# Nanobody variants against a cellobiose-specific PTS IIA component

The starting design is a 118-residue nanobody that lies across a helical face of its target, the cellobiose-specific IIA component of a Mycoplasmatota PTS system. All structures and shifts in binding described here are predictions rather than measurements.

Target sequence: MAKTWNFEEISFTIIAFAGEAKGHAMGAINAAKNGRFEEAENLIEEAEKSILTAEKTHMDIVSAEAGGEKITFPILFIHAEDQLLTTQTIILLAKEFIDVYKKIGK

Starting nanobody: EVQLVESGGGVVQPGRSLRLSCAASGFTFSSYAMHWVRQAPGKGLEWIGNIDRYDNAYYNPSLKSLVTISRDDSTNTLYLQMNSLRAEDTAIYYCARFDSDEPPKFYWGKGTLVTVSS

Backbone model:
Amino acid sequence: MAKTWNFEEISFTIIAFAGEAKGHAMGAINAAKNGRFEEAENLIEEAEKSILTAEKTHMDIVSAEAGGEKITFPILFIHAEDQLLTTQTIILLAKEFIDVYKKIGK
Amino acid sequence: EVQLVESGGGVVQPGRSLRLSCAASGFTFSSYAMHWVRQAPGKGLEWIGNIDRYDNAYYNPSLKSLVTISRDDSTNTLYLQMNSLRAEDTAIYYCARFDSDEPPKFYWGKGTLVTVSS
């Protein structure tokens, strides 16, 4: 399926969903800090759903380029990719912090 | 048609507070998560936070405790409260609605400029 690429919208989409995932991951750390571990795990699940939307949007472009589509990447898209990658790291660390708080509380 | 109109920007001194508003129309506001983003001069976009349809707000950790997002579904208005403003908070502030359709869609306003300067 041929797509018309609007990199401003794509970049905003990636930034928005990566940002939402980041917010939920930080919320999960806070919940775990206060002993609310079920809430923390639920927030991680929500973060993973949000980051998946951002990852799929990014992958759609990668797949089109791999399929031969000629794509020019603006700096705005590079900034969106920064938000995606850093948020992936934040989610990984948030899971580790949840484990730390569980061990401290027991 | 979806319309988002930001207001409340202006020149403020460092250390002061400012509340931005976003008037929404053309859709059922209470059914959507709403977002704030900003763009400082010469910089990329920065997600500030969102508030879901159930009034739960989530924030960029770099802005934790400096901002509060709220919504008033009876007036279709989204708010951003900013405290202890710094020169680095100078930016155009946008409200936005992001949909996870395929393809994903987003709607944003024209923005409101906040200048933090002595």

Numbering runs sequentially along each chain, without an antibody scheme. In the binder's framework, L45 and W108 rest on target F12, while W47 covers target G19, E20 and G23. CDR2 reaches target E20, H24 and L43, and CDR3 lies along the stretch from target E9 to F17.

Each mutant is built on and compared with the reference, the best design up to that point. Its changes carry forward only if it becomes the reference.

## S to P at position 100

Binder S100, in CDR3, rests against target F17. With proline there, computed binding goes down. The mutant cannot be placed reliably on the target, but a plausible cause is that proline restricts the loop's backbone and removes an amide hydrogen.

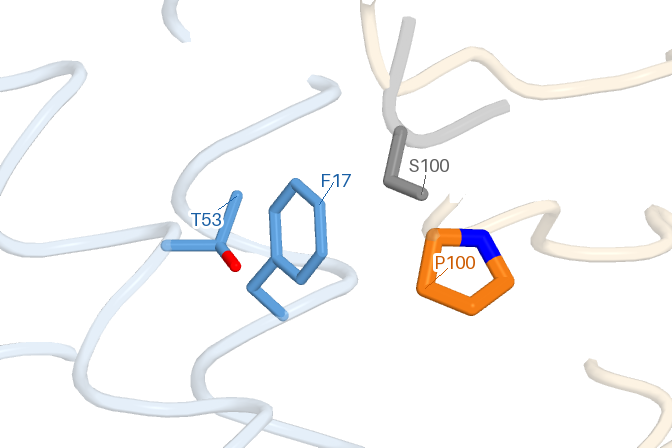
S to P at position 100 beside target F17 and T53, with the old side chain gray, the new one orange and target residues blue. These views use one predicted model apiece and draw its polar contacts as dashes; the text goes by what most predictions agree on, which may be fewer bonds.

## N to W at position 50, Y to R at 59, F to I at 98

In CDR2, N50 hydrogen bonds to target E20 and Y59 grazes target G23. In CDR3, F98 covers target A16 and F17. Predicted affinity is lower for this mutant, and its placement is uncertain. Tryptophan may be too bulky for position 50, though any of the changes could contribute.

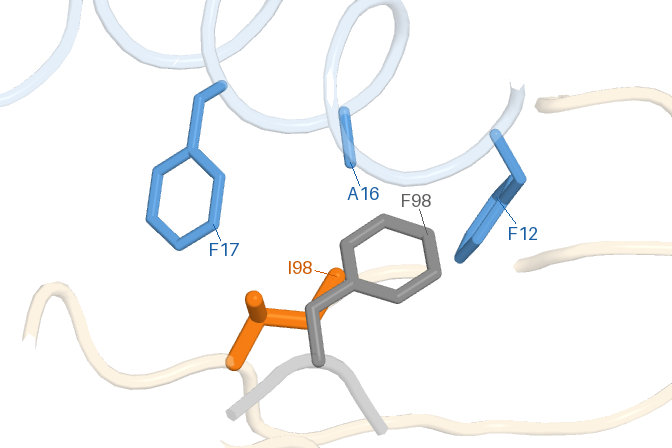
F to I at position 98, with target F12, A16 and F17.

## N to Y at position 50, D to W at 99, F to N at 106

Binder N50 bonds to target E20, while in CDR3, D99 brushes target F17 and F106 lies against target E9 and F12. The calculation disfavors the combination. No dependable structure emerges, so crowding by the new rings and lost nonpolar contact at 106 are only possibilities.

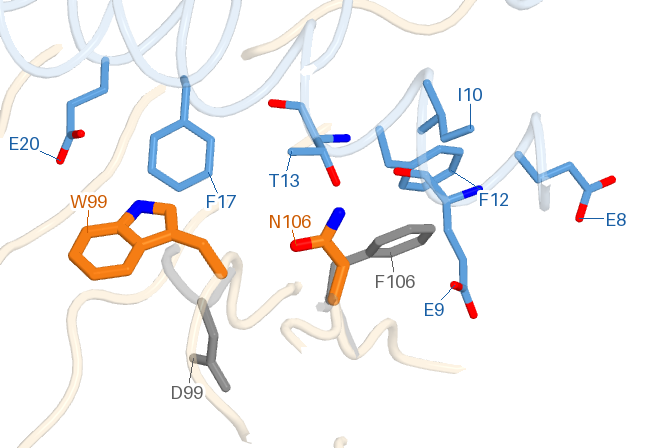
D to W at position 99 and F to N at 106, overlaid on the reference pose near target E9, F12 and F17.

## N to K at position 50, S to L at 100, F to K at 106

These changes replace binder residues that meet target E20 (N50), F17 (S100), and E9 and F12 (F106). The mutant is inferior by the score. Lysines could in principle pair with the target's glutamates, but there is no trustworthy pose to show that they do.

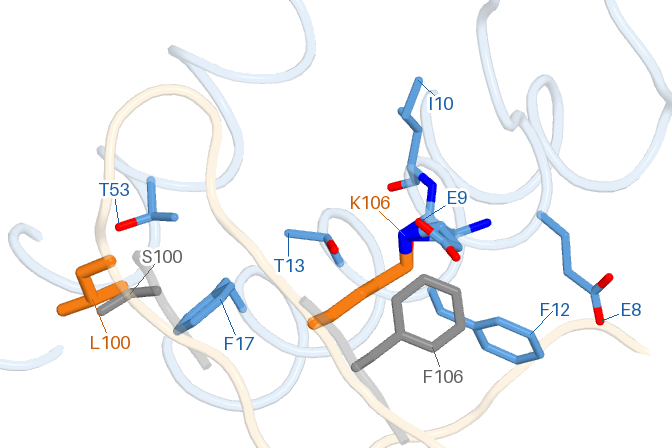
F to K at position 106 and S to L at 100, with target E9, F12 and F17.

## F to I at position 98

The ring of binder F98 sits on target A16 and F17. Isoleucine alone lowers predicted affinity and leaves the binding geometry unresolved. It is still hydrophobic, so the likely trouble is shape: a side chain that branches next to the backbone may fit this patch poorly.

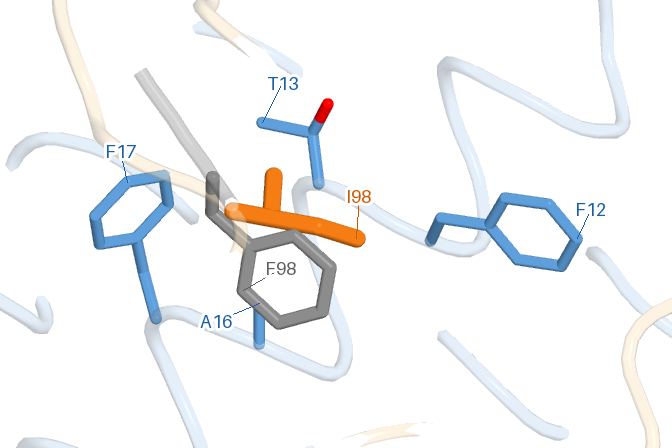
F to I at position 98, with target F12, T13, A16 and F17.

## Y to A at position 58

Y58, in CDR2, lies over target G23, H24 and L43. Computed binding goes down when it is cut back to alanine. The new contacts are uncertain, but a methyl group probably cannot cover the flat spot that a glycine leaves on the target helix.

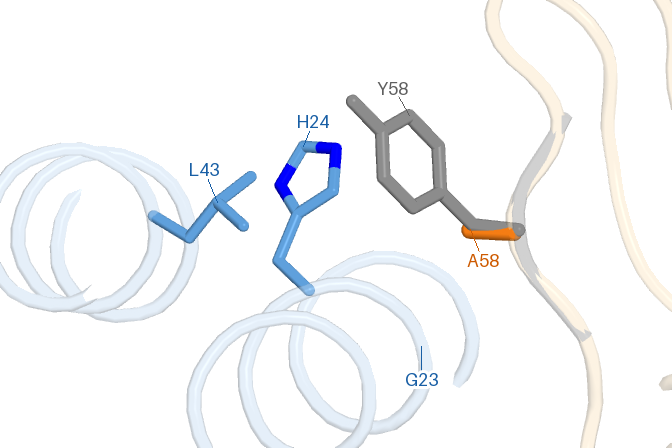
Y to A at position 58, overlaid on the reference pose with target G23, H24 and L43.

## S to K at position 31, S to I at 100, F to I at 106

S31, in CDR1, has no lasting contact with the target. Binder S100 touches target F17, and F106 touches target E9 and F12. Predicted affinity is much higher, and this mutant becomes the reference.

K31 stays off the interface, I100 remains on target F17, and I106 now meets target T13 and F17. Binder F98 gains contact with target E20, while Y58 leaves target G23. Compact nonpolar side chains may let CDR3 settle more closely around target F17, although no single change can take the credit.

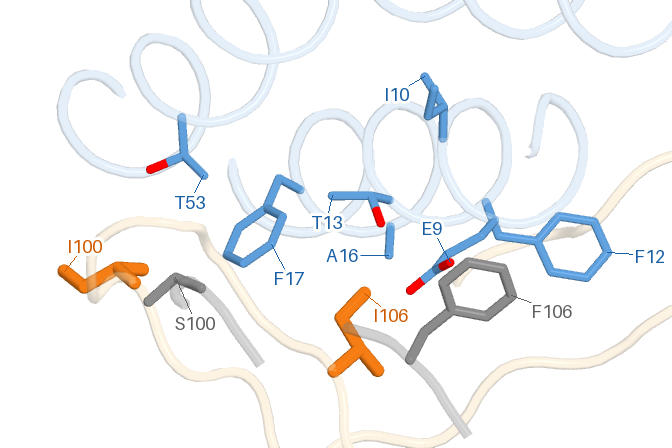
F to I at position 106 and S to I at 100, with target E9, F12, T13 and F17.

## T to D at position 28, F to D at 98, P to D at 103

Binder F98 now spans target A16, F17 and E20, whereas T28 in CDR1 and P103 in CDR3 have no regular partners. Computed binding goes down sharply, with no reliable placement. An aspartate at 98 would put negative charge on a nonpolar patch beside a glutamate, which is probably costly, though the other changes may add to the loss.

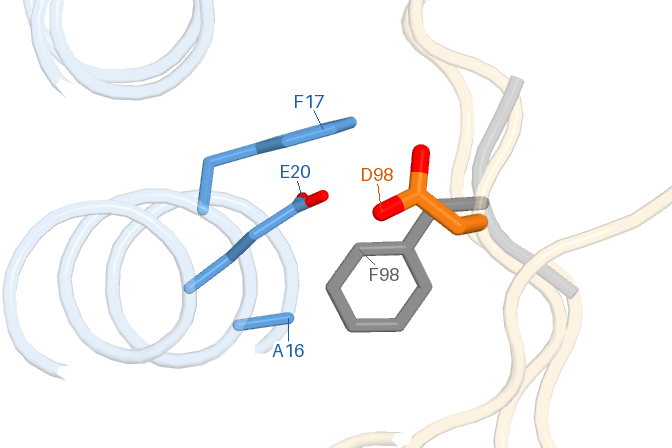
F to D at position 98, with target A16, F17 and E20.

## A to T at position 57, F to L at 98, I to S at 100

A57, in CDR2, makes no consistent contact. Binder F98 covers target A16, F17 and E20, and I100 leans on target F17. The calculation favors this mutant, making it the reference.

T57 remains clear of the target, L98 holds target A16 and F17, and the restored S100 still touches F17. In the framework, V37 meets target F12 and the L45 backbone hydrogen bonds to target H79. Binder N50 loses its bond to target E20. Leucine branches farther from the backbone than isoleucine and may suit position 98 for that reason, but its effect is not isolated.

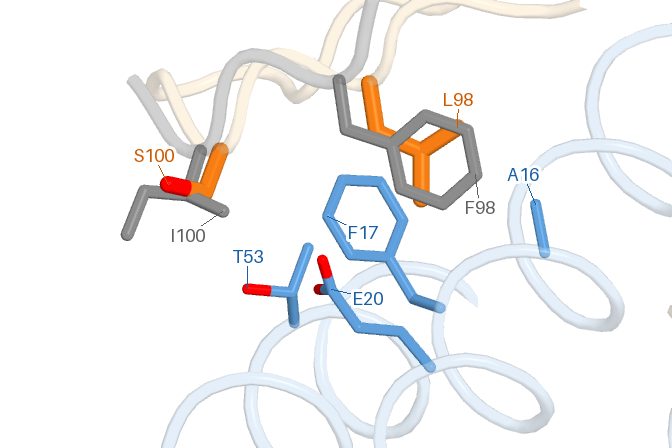
F to L at position 98 and I to S at 100, with target A16, F17, E20 and T53.

## H to Y at position 35, A to I at 96, D to Y at 99

H35, in CDR1, lies against target E20. In CDR3, A96 touches target F12 and D99 skims target F17. The mutant is far inferior by the score and has no well-defined pose. Each replacement is larger than the original, which suggests overcrowding at the center of the interface.

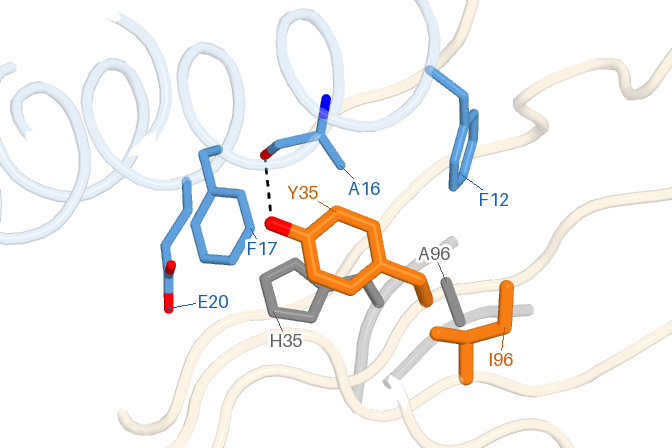
H to Y at position 35 and A to I at 96, with target F12, A16, F17 and E20.

## D to G at position 52

D52, in CDR2, has no stable partner on the target. With glycine in its place, computed binding goes up, and the mutant takes over as the reference.

G52 only grazes target H24, but the nanobody shifts. Binder A33 reaches target E20, W47 reaches target F12, and Y54 reaches target E39, while L45 gives up target I15, L76 and H79. Removing the side chain may let CDR2 approach more closely, and may also ease repulsion from the acidic target surface.

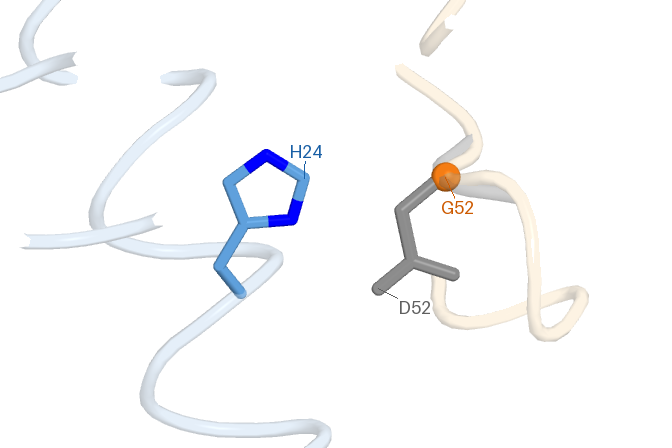
D to G at position 52 near target H24, with the earlier binder overlaid on the new pose.

## Y to K at position 54, L to Q at 98, S to P at 100

Y54, in CDR2, rests on target E39 and L43 and hydrogen bonds to target N42. Binder L98 covers target A16, F17 and E20, and S100 now bonds to target T53. Predicted affinity is much lower.

The pose moves, leaving K54 and P100 without steady partners. Q98 keeps target F17 and bonds to target E20, from which binder A33 and H35 withdraw. Losing contacts across the loops probably outweighs the new bond.

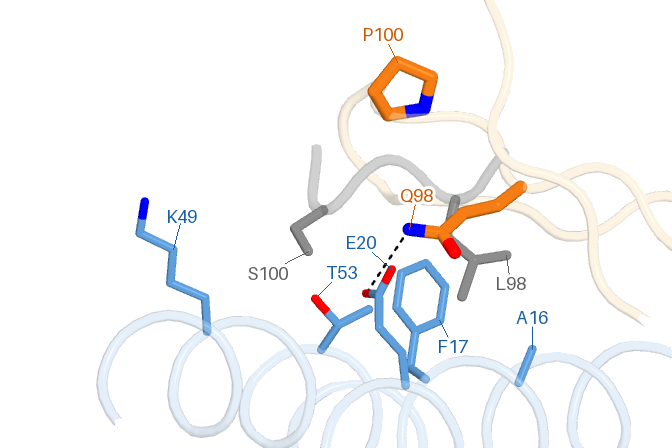
L to Q at position 98 and S to P at 100, with target A16, F17, E20 and T53.

## G to Q at position 52

Binder G52 makes only glancing contact with target H24. Glutamine here is strongly disfavored by the calculation. Q52 presses on target G23 and H24, but binder N56 loses its hydrogen bonds to H24 and the G23 backbone, and W47 leaves target A16. The added side chain seems to displace interactions worth more than its own.

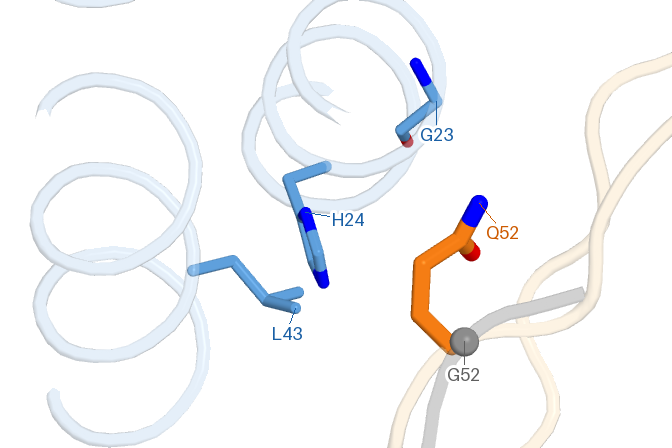
G to Q at position 52, with target G23, H24 and L43.

## H to P at position 35, L to I at 98, S to P at 100

Binder H35 hydrogen bonds to target E20, L98 sits on target A16, F17 and E20, and S100 bonds to target T53. Computed binding goes down steeply, and no credible pose is found. Isoleucine at 98 and proline at 100 are each disfavored alone in the starting design, and proline at 35 would remove the histidine's bond and might distort its strand.

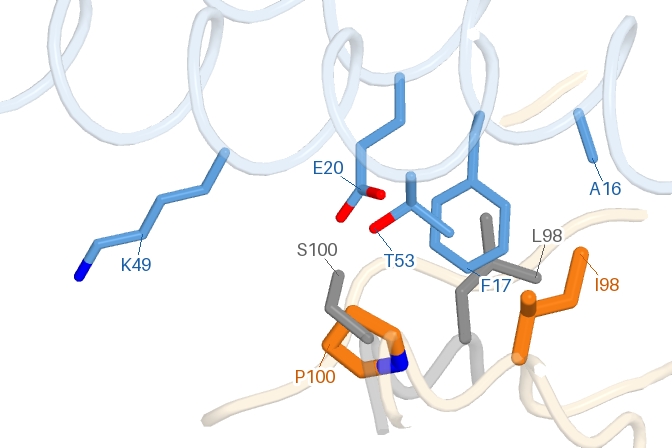
L to I at position 98 and S to P at 100, with target A16, F17, E20 and T53.

## Y to H at position 58, D to V at 99, S to H at 100

Binder Y58 lies on target K22 and G23, D99 brushes target F17, and S100 bonds to target T53. By the score, the mutant is far inferior.

H58 keeps only target G23, and V99 still just grazes target F17. H100 touches target F17, K49 and S50 and bonds to target E20 and T53. These contacts do not readily explain so large a drop.

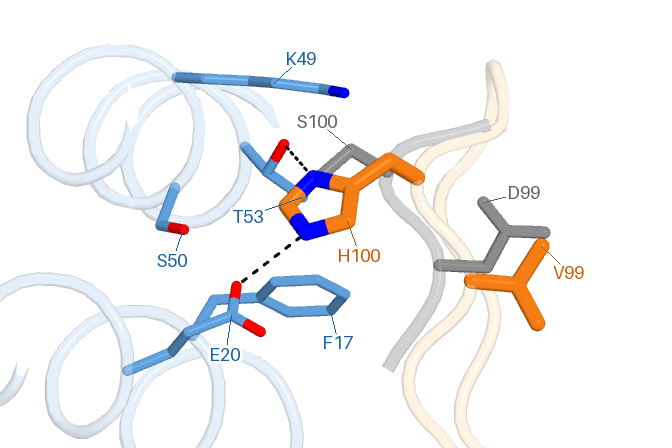
S to H at position 100 and D to V at 99, with target F17, E20, K49, S50 and T53.

## A to I at position 33, H to N at 35, E to D at 102

A33 and H35, in CDR1, both touch target E20, with H35 also hydrogen bonding to it. E102, in CDR3, forms a salt bridge with target K56. The changes leave predicted affinity much lower.

I33 reaches target E20 and H24, and N35 keeps the bond to E20, but the shorter D102 hardly reaches target K56. Binder Y54, N56 and S100 lose their bonds to target N42, H24 and T53, respectively. The cost probably lies in this widespread loosening of polar contacts.

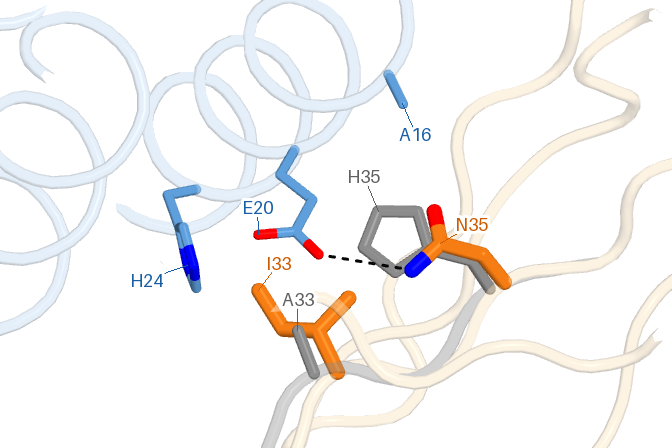
A to I at position 33 and H to N at 35, with target A16, E20 and H24.

## Y to W at position 58, L to Y at 98, E to D at 102

Binder Y58 covers target K22 and G23, L98 covers target A16, F17 and E20, and E102 pairs with target K56. The calculation disfavors this mutant.

W58 spreads farther, onto target G19 and M26, and Y98 meets target F12, A16 and F17. Binder D102 falls out of contact, and I106 loses its hold on target F12. The larger rings apparently fail to make up for these losses.

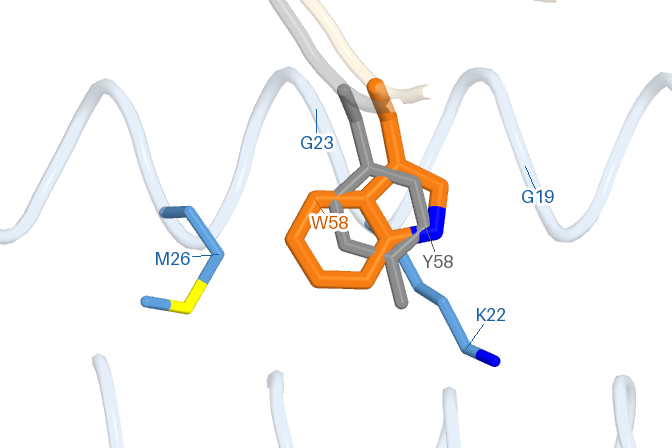
Y to W at position 58, with target G19, K22, G23 and M26.

## G to L at position 52, N to S at 56, S to R at 100

In CDR2, G52 skims target H24, and N56 bonds to target H24 and the G23 backbone. Binder S100 bonds to target T53. Computed binding goes down by a wide margin.

L52 lies on target G23 and H24, S56 has no regular partner, and Y54 loses target E39 and N42. R100 forms a salt bridge with target E46 and bonds to target S50, but sits near the like charge of target K49. Crowding in CDR2 and charge repulsion may both contribute.

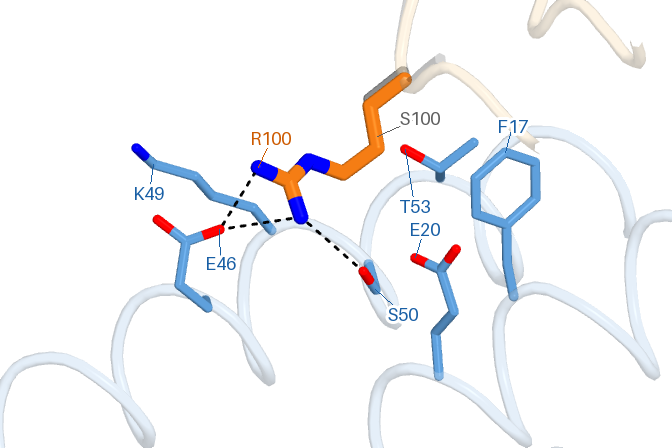
S to R at position 100, with target F17, E46, K49, S50 and T53.

## The best design and what the predictions favor

The best design overall is the mutant with D to G at position 52, which also carries S to K at 31, A to T at 57, F to L at 98 and F to I at 106. Its predicted affinity is much higher than that of the start, and its interface is modelled with confidence.

Final nanobody: EVQLVESGGGVVQPGRSLRLSCAASGFTFSKYAMHWVRQAPGKGLEWIGNIGRYDNTYYNPSLKSLVTISRDDSTNTLYLQMNSLRAEDTAIYYCARLDSDEPPKIYWGKGTLVTVSS

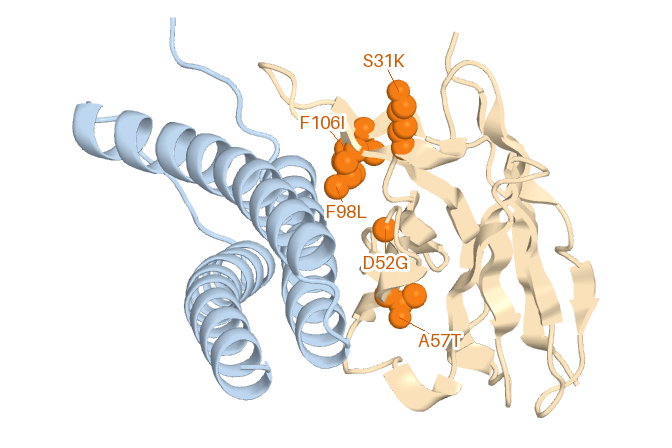
The whole final complex, with the target pale blue, the binder pale orange and side chains that differ from the start as orange spheres.

The predictions favor a nonpolar center of well-fitted side chains. Binder V37, L45, W47, I106 and W108 gather around target F12, while L98 covers target A16 and F17 and P104 also meets F17. Leucine or phenylalanine is accommodated at 98, whereas isoleucine is disfavored.

Around that center, they favor polar groups with the right reach: binder H35 for target E20, N56 for target H24 and the G23 backbone, S100 for target T53, and E102 for target K56. In CDR2, tyrosines at 54 and 58 supply broad contact, and glycine at 52 appears to leave room for the bonds of N56.

Single changes argue against proline at 100, alanine at 58 and a long side chain at 52. With less certainty, combined changes argue against charge at 98, a shorter acid at 102 and extra bulk at 33, 35, 50 or 96. A larger side chain that touches more of the target is no guarantee of higher predicted affinity, especially where neighboring hydrogen bonds are lost.